# A minibinder against a bacterial NADPH-dependent FMN reductase-like protein

The binder covered a largely hydrophobic surface on a bacterial NADPH-dependent FMN reductase-like domain-containing protein, made up of an exposed strand edge and its neighboring helices and loops.

Target sequence: MTTIIGISGSLRTSSFNAGLLRAAAEAAPGGCAVSIASINDIPLYNGDVEDNEGVPKAVSALKERIVAADGLLMATPEYNNSIPGAFKNAIDWLSRPPEDRFRVFKNLPVGLIGATPGSFGTAFSQYAWQPTLRVLGREAAVGQRGDG

Starting binder, 92 residues: MSKLERKVKQALLKHLRAFLKIIPRVILKPKPVKVSSFSKVGPKKVTLSFEGEYEDLEDEEDEVLEELIEEFEESKEELEEATEELEEAEAQ

The binder's first helix lay against the target from L20 to P29, while its second strand paired with the target backbone from L112 to T116. All structures and binding changes were computed, and none was checked by experiment. Each mutant was built from and compared with the template, meaning the best design up to that point.

## K45->V/G52->Y

Against the starting design, K45->V/G52->Y was predicted to bind far more strongly. On the second strand, V45 kept the backbone hydrogen bond to target T116 and added packing on target G121. Where glycine had made no steady contact, Y52 lay against target N107 and P109 and hydrogen-bonded to the N107 backbone. Better anchoring at both ends of the strand probably helped, and both mutations entered the template.

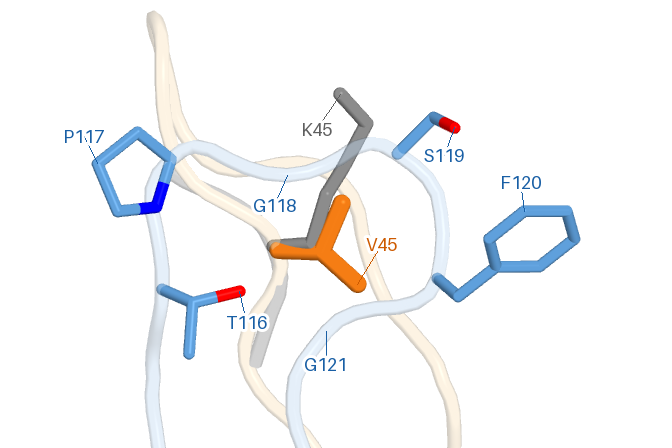
K45->V beside target T116 to G121, with the old side chain gray, the new one orange and target residues blue. Only one of the repeated predictions is pictured each time, with dashes for its possible hydrogen bonds; the discussion ignores those that don't recur across predictions.

## Y52->N/Y54->Q

Taken as a pair, Y52->N/Y54->Q appeared to strongly disfavor predicted binding. Both tyrosines had rested on target N107, with Y52 also reaching target P109 and loop residue Y54 reaching target G137. The mutant could not be placed reliably, perhaps because small amides could not replace the rings' packing. The template was kept.

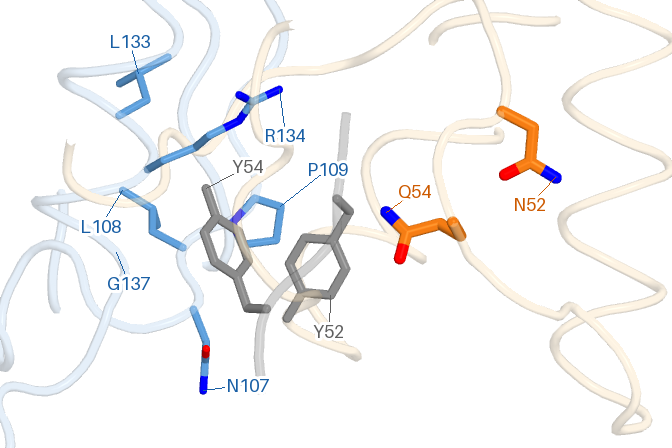
Y52->N/Y54->Q laid onto the template's pose, near target N107, P109 and G137.

## R17->E/E51->A

The predicted binding outlook for R17->E/E51->A was negative. Helix residue 17 still touched target A27 and P29 but lost its hydrogen bond to the A27 backbone. Strand residue 51 exchanged a salt bridge to target R134 for a backbone bond to target V110 and nonpolar packing. The gains apparently did not cover the losses, and neither mutation was retained.

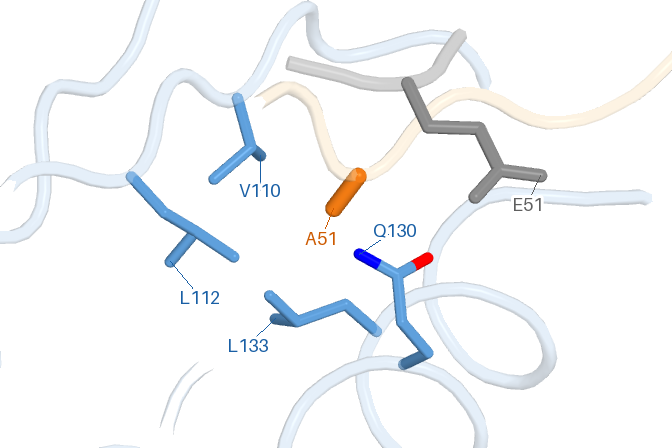
E51->A near target V110 and L133, with the old binder laid onto the new pose.

## I23->L/E51->P

Compared with the template, I23->L/E51->P was modelled as weaker. In the helix, L23 kept contact with target I4 and reached further, to target L73, P109 and G111. P51 replaced the salt bridge to target R134 with a hydrogen bond from its backbone. The missing charge, or proline's poor fit in strands, may have outweighed the added packing. The pair was dropped.

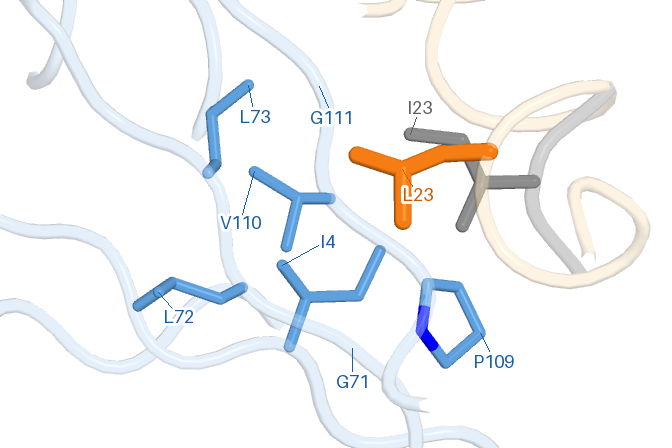
I23->L among target I4, L73, P109 and G111.

## F19->V/E55->K

Together, F19->V/E55->K appeared to weigh heavily against computed binding. Helix residue F19 had covered target G111 and I113, whereas valine only grazed target L73 and I113. Loop residue K55 removed a like-charge pairing with target E139 but found no steady partner. An underfilled hydrophobic patch was a plausible cause, and the template stood.

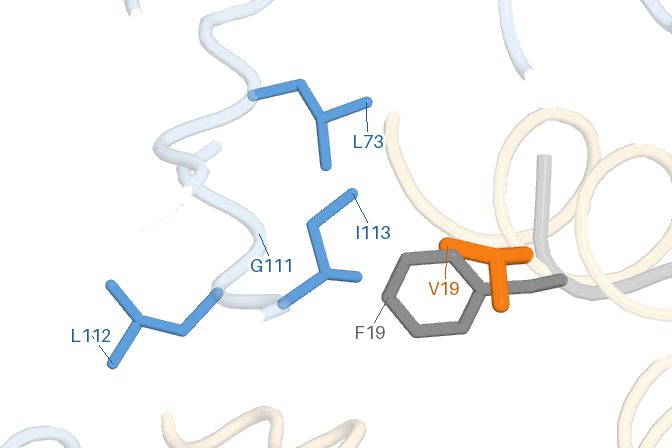
F19->V facing target L73, G111 and I113.

## S49->I/Y52->M

For S49->I/Y52->M, the computed binding outlook was very poor. I49 preserved strand pairing with target L112 but lost serine's hydrogen bond to target Q126. M52 still lay against target N107 and P109, without tyrosine's bond to the N107 backbone. Nonpolar contact seemed a poor substitute for one or both hydroxyls, and the mutant was set aside.

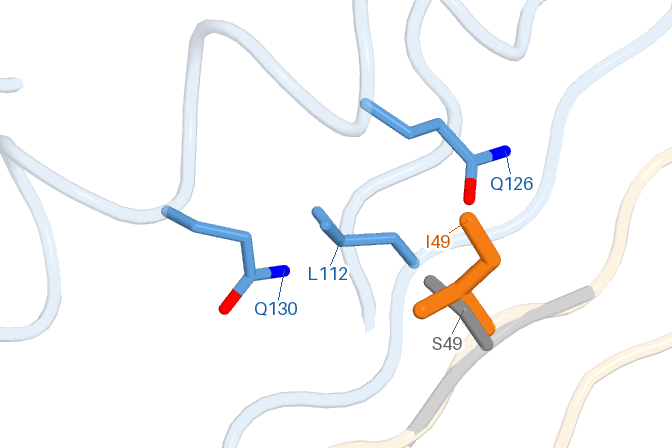
S49->I beside target L112, Q126 and Q130.

## K21->E/E55->R

Relative to the template, K21->E/E55->R was predicted to be much weaker. Helix residue 21 touched target P29 with either charge, and R55 had no lasting contact. Elsewhere, binder F50 and Y54 lost packing around target N107 to V110. Contacts at the mutated sites did not explain so large a drop, and the template was unchanged.

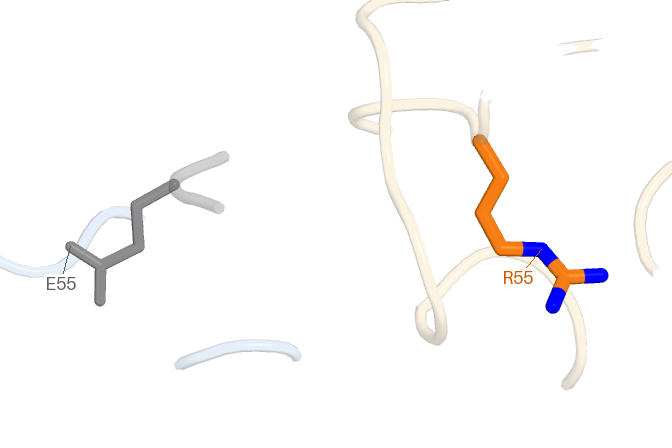
E55->R, with the old binder laid onto the new pose.

## F38->Y/P43->W

In combination, F38->Y/P43->W appeared to sharply reduce predicted binding. On the first strand, Y38 stayed on target F120 and added a hydrogen bond to the target S119 backbone. Loop residue W43 settled on target P117, which proline had only brushed. However, binder F50 and Y52 both left target P109, so these gains may have come at the expense of the second strand's far end. Neither was kept.

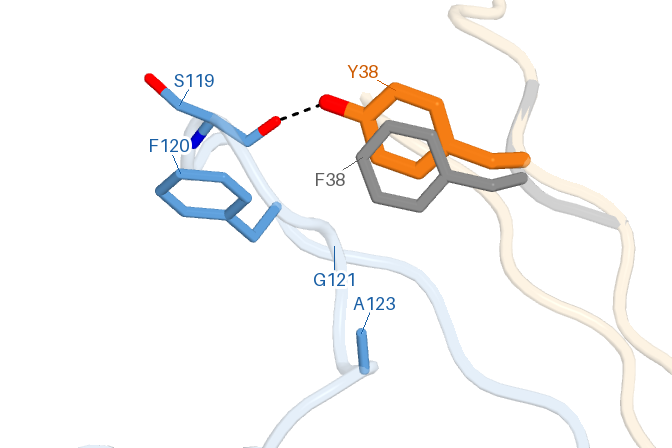
F38->Y near target S119 and F120.

## F19->Y/L20->Q

The modelled binding outlook for F19->Y/L20->Q was strongly negative. Binder L20 had nestled among target A24, A28, P29 and V34, while F19 covered target G111 and I113. No dependable complex emerged, plausibly because polar groups are costly to bury against nonpolar surfaces. The template remained.

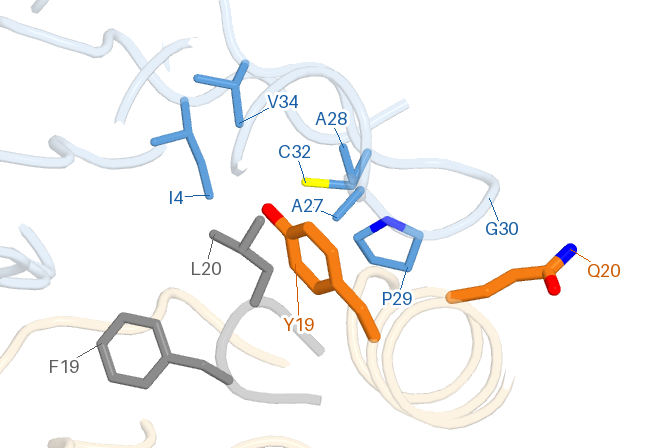
F19->Y/L20->Q laid onto the template's pose, near target A28, P29 and V34.

## I23->M/Y52->F

Against the template, I23->M/Y52->F was computed to be far weaker. M23 extended its packing beyond target I4 to target L73 and G111, but F52 held no steady contact. This suggested that tyrosine's hydroxyl tethered the ring at target N107, although the methionine could also have contributed to the loss. Both mutations were discarded.

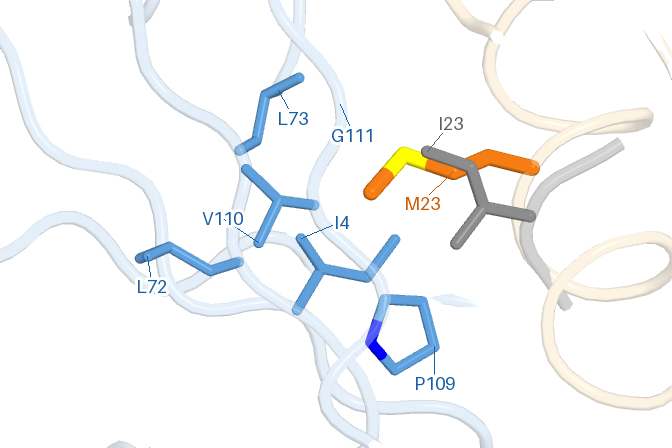
I23->M among target I4, L73 and G111.

## T47->Y/E51->L

Taken together, T47->Y/E51->L appeared highly unfavorable to modelled binding. In mid-strand, Y47 preserved backbone hydrogen bonds with target G114 and Q126. L51 lay on target Q130 and L133 but gave up the salt bridge to target R134. That loss was shared with the alanine and proline mutants, making it a likely contributor. The template was retained.

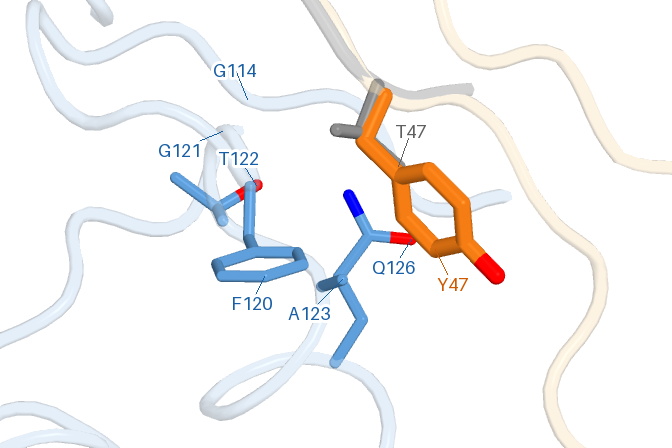
T47->Y beside target G114, A123 and Q126.

## V41->L/L48->F

The expected binding outlook for V41->L/L48->F was very unfavorable. First-strand residue 41 had no steady target contact in either form, and second-strand residue 48 stayed on target I113. Binder V46 lost touch with target L20, and binder Y54 with target N107. The bulkier ring may have disturbed the strand's fit, though the contacts left this uncertain. The pair was not adopted.

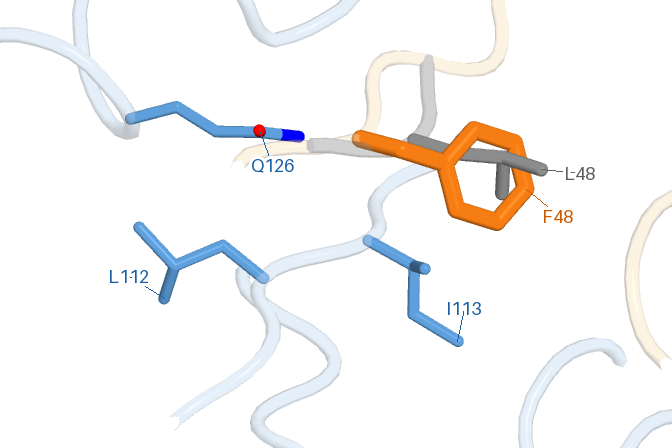
L48->F near target L112, I113 and Q126.

## L16->A/Y54->T

Next to the template, L16->A/Y54->T was predicted to bind much more weakly. Binder L16 had leaned on target helix residues L20, A23 and A24, and Y54 on target N107 and G137. The shorter side chains presumably left gaps, and the mutant had no reliable placement. It was not carried forward.

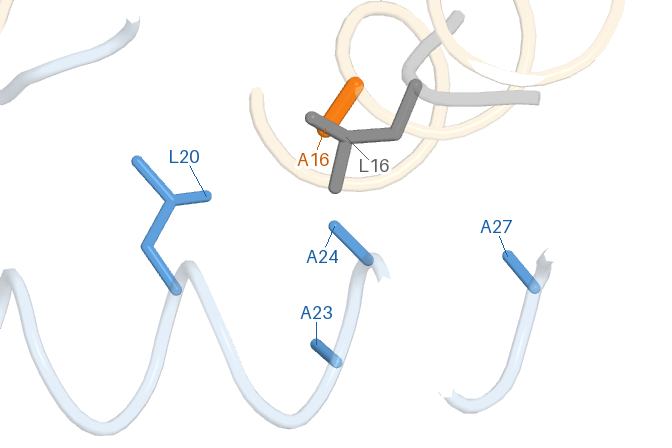
L16->A facing target L20, A23, A24 and A27.

## R17->I/F19->I

As a pair, R17->I/F19->I appeared to greatly impair predicted binding. Isoleucine could not supply arginine's hydrogen bond to the target A27 backbone, and probably lacked phenylalanine's reach toward target G111 and I113. The modelled complex was too uncertain to show new contacts, and the template stayed.

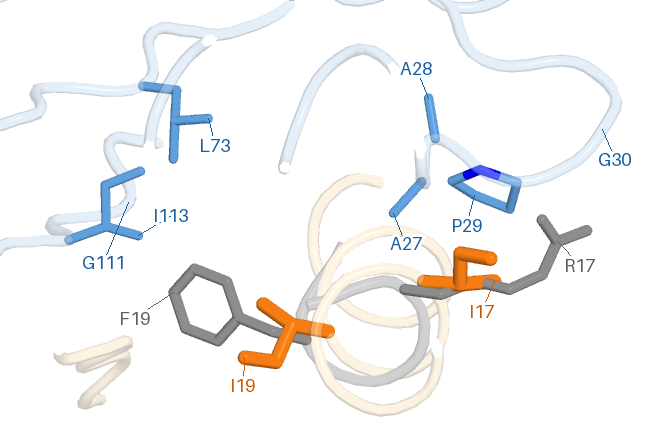
R17->I/F19->I laid onto the template's pose, near target A27, P29, G111 and I113.

## K9->Y/V45->I

The predicted binding outlook for K9->Y/V45->I was positive. Helix residue K9 had lacked a steady partner, whereas Y9 hydrogen-bonded to target E26. I45 kept valine's contacts with target T116, S119 and G121, and binder T47 regained a bond to the target G121 backbone. The added hydrogen bonds offered an explanation, though neither mutation was tested alone. This mutant became the template.

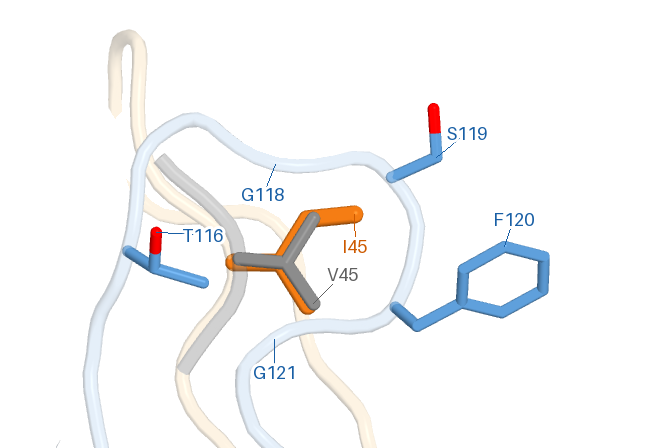
V45->I beside target T116, S119 and G121.

## F19->N/E55->I

Versus the new template, F19->N/E55->I was modelled as far weaker. F19 had sat on target L73, G111 and I113, while E55 only skimmed target R138. No trustworthy arrangement was found, consistent with a small polar residue being ill suited to that hydrophobic patch. Neither mutation was kept.

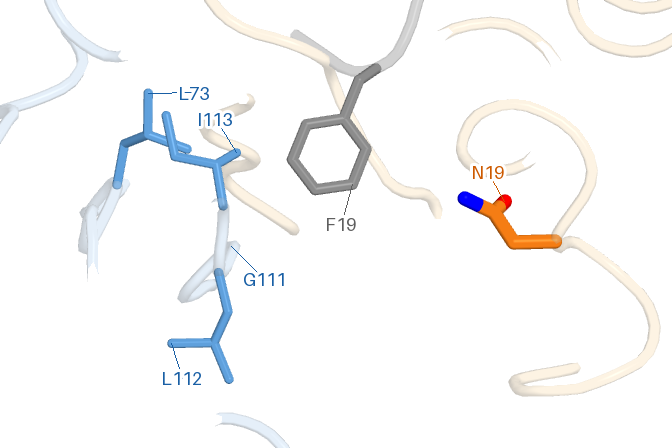
F19->N laid onto the template's pose, near target L73, G111 and I113.

## L20->K/V46->A

Jointly, L20->K/V46->A appeared to strongly disfavor computed binding. Lysine brought a charge to the nonpolar site around target A28, P29 and V34, and alanine shortened the strand residue that had touched target L20. Either could explain why the mutant's position on the target was unresolved. The template held.

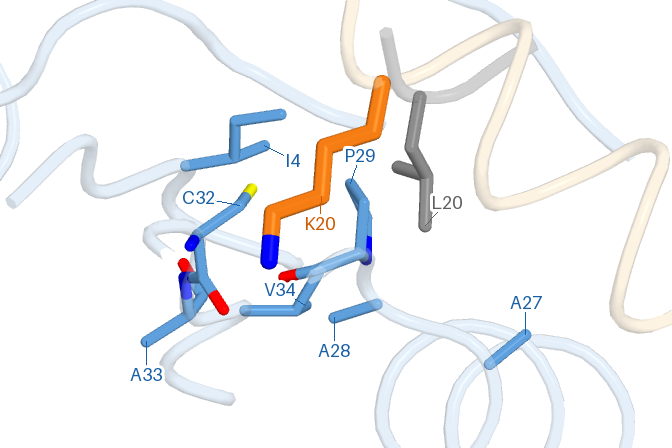
L20->K laid onto the template's pose, near target A28, P29 and V34.

## L48->E/F50->Y

For L48->E/F50->Y, the modelled binding outlook was very poor. Residue 48 left target I113 and scarcely reached target Q126, while residue 50 moved from target P109 and V110 to G111. The binder shifted, breaking the backbone bond between its I45 and target T116. A charge on the strand's hydrophobic face was a likely cause, and the mutant was dropped.

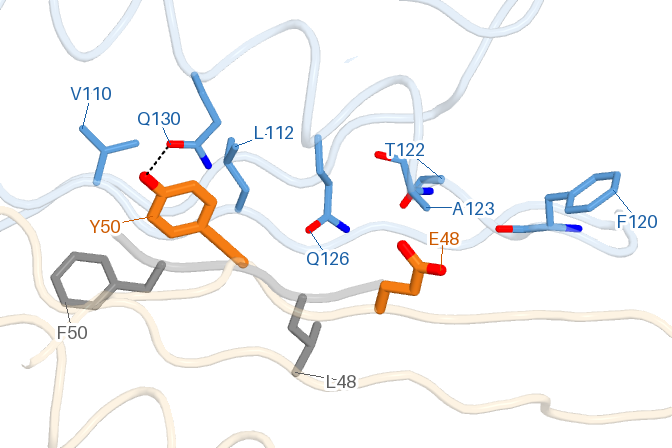
L48->E/F50->Y near target V110, L112 and Q126, with the old binder laid onto the new pose.

## F38->T/K44->L

Compared with the template, F38->T/K44->L was predicted to be stronger. T38 still touched target F120 despite its smaller size. At the start of the second strand, L44 kept lysine's contacts with target F16 and T116 and added target P117. Binder I45 gained packing on target G118 and F120, and binder V46 on target A115, suggesting a closer fit along this stretch. Both mutations were kept.

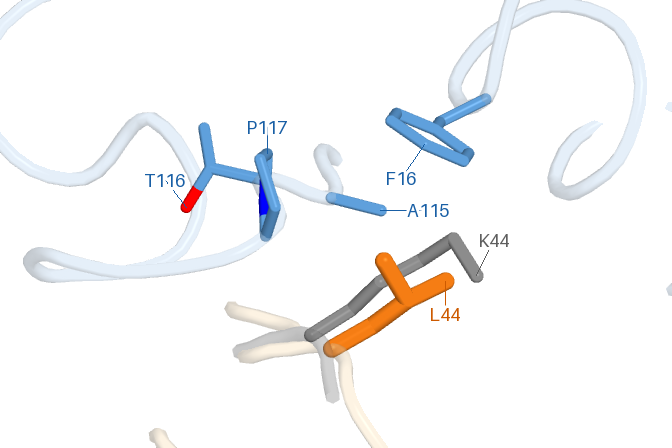
K44->L among target F16, A115, T116 and P117.

## The resulting design

The best design carried K9->Y/F38->T/K44->L/K45->I/G52->Y and was predicted to bind far more strongly than the start.

Final sequence: MSKLERKVYQALLKHLRAFLKIIPRVILKPKPVKVSSTSKVGPLIVTLSFEYEYEDLEDEEDEVLEELIEEFEESKEELEEATEELEEAEAQ

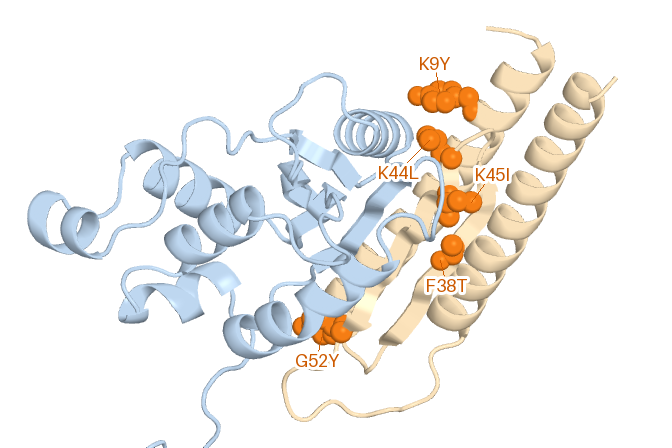
The final complex, with the target pale blue, the binder pale orange and side chains that differ from the start as orange spheres.

## What the predictions favored

Because mutations came in pairs, preferences at single positions were inferred. The predictions favored a binder strand paired with target L112 to T116, with aliphatic side chains at 44, 45, 46 and 48 and phenylalanine at 50. Its polar groups had specific target partners: the T47 hydroxyl met the F120 and G121 backbone, S49 met Q126, acidic E51 met R134, and Y52 met the N107 backbone. Binder Y54 added aromatic packing, whereas position 38 did not require a ring.

On the binder's helix, the predictions favored leucines at 16 and 20, phenylalanine at 19 and isoleucine at 23, with Y9 and R17 donating hydrogen bonds to target E26 and A27.

The changes to avoid were polar or charged residues at binder positions 19, 20 and 48, smaller side chains at 16, 19 and 54, and replacement of E51 or Y52. Every mutant that replaced binder E55 also fared badly, without a clear explanation at that site. Extra nonpolar packing did not rescue predicted binding in mutants that had lost the salt bridge to target R134 or the hydrogen bond to target N107.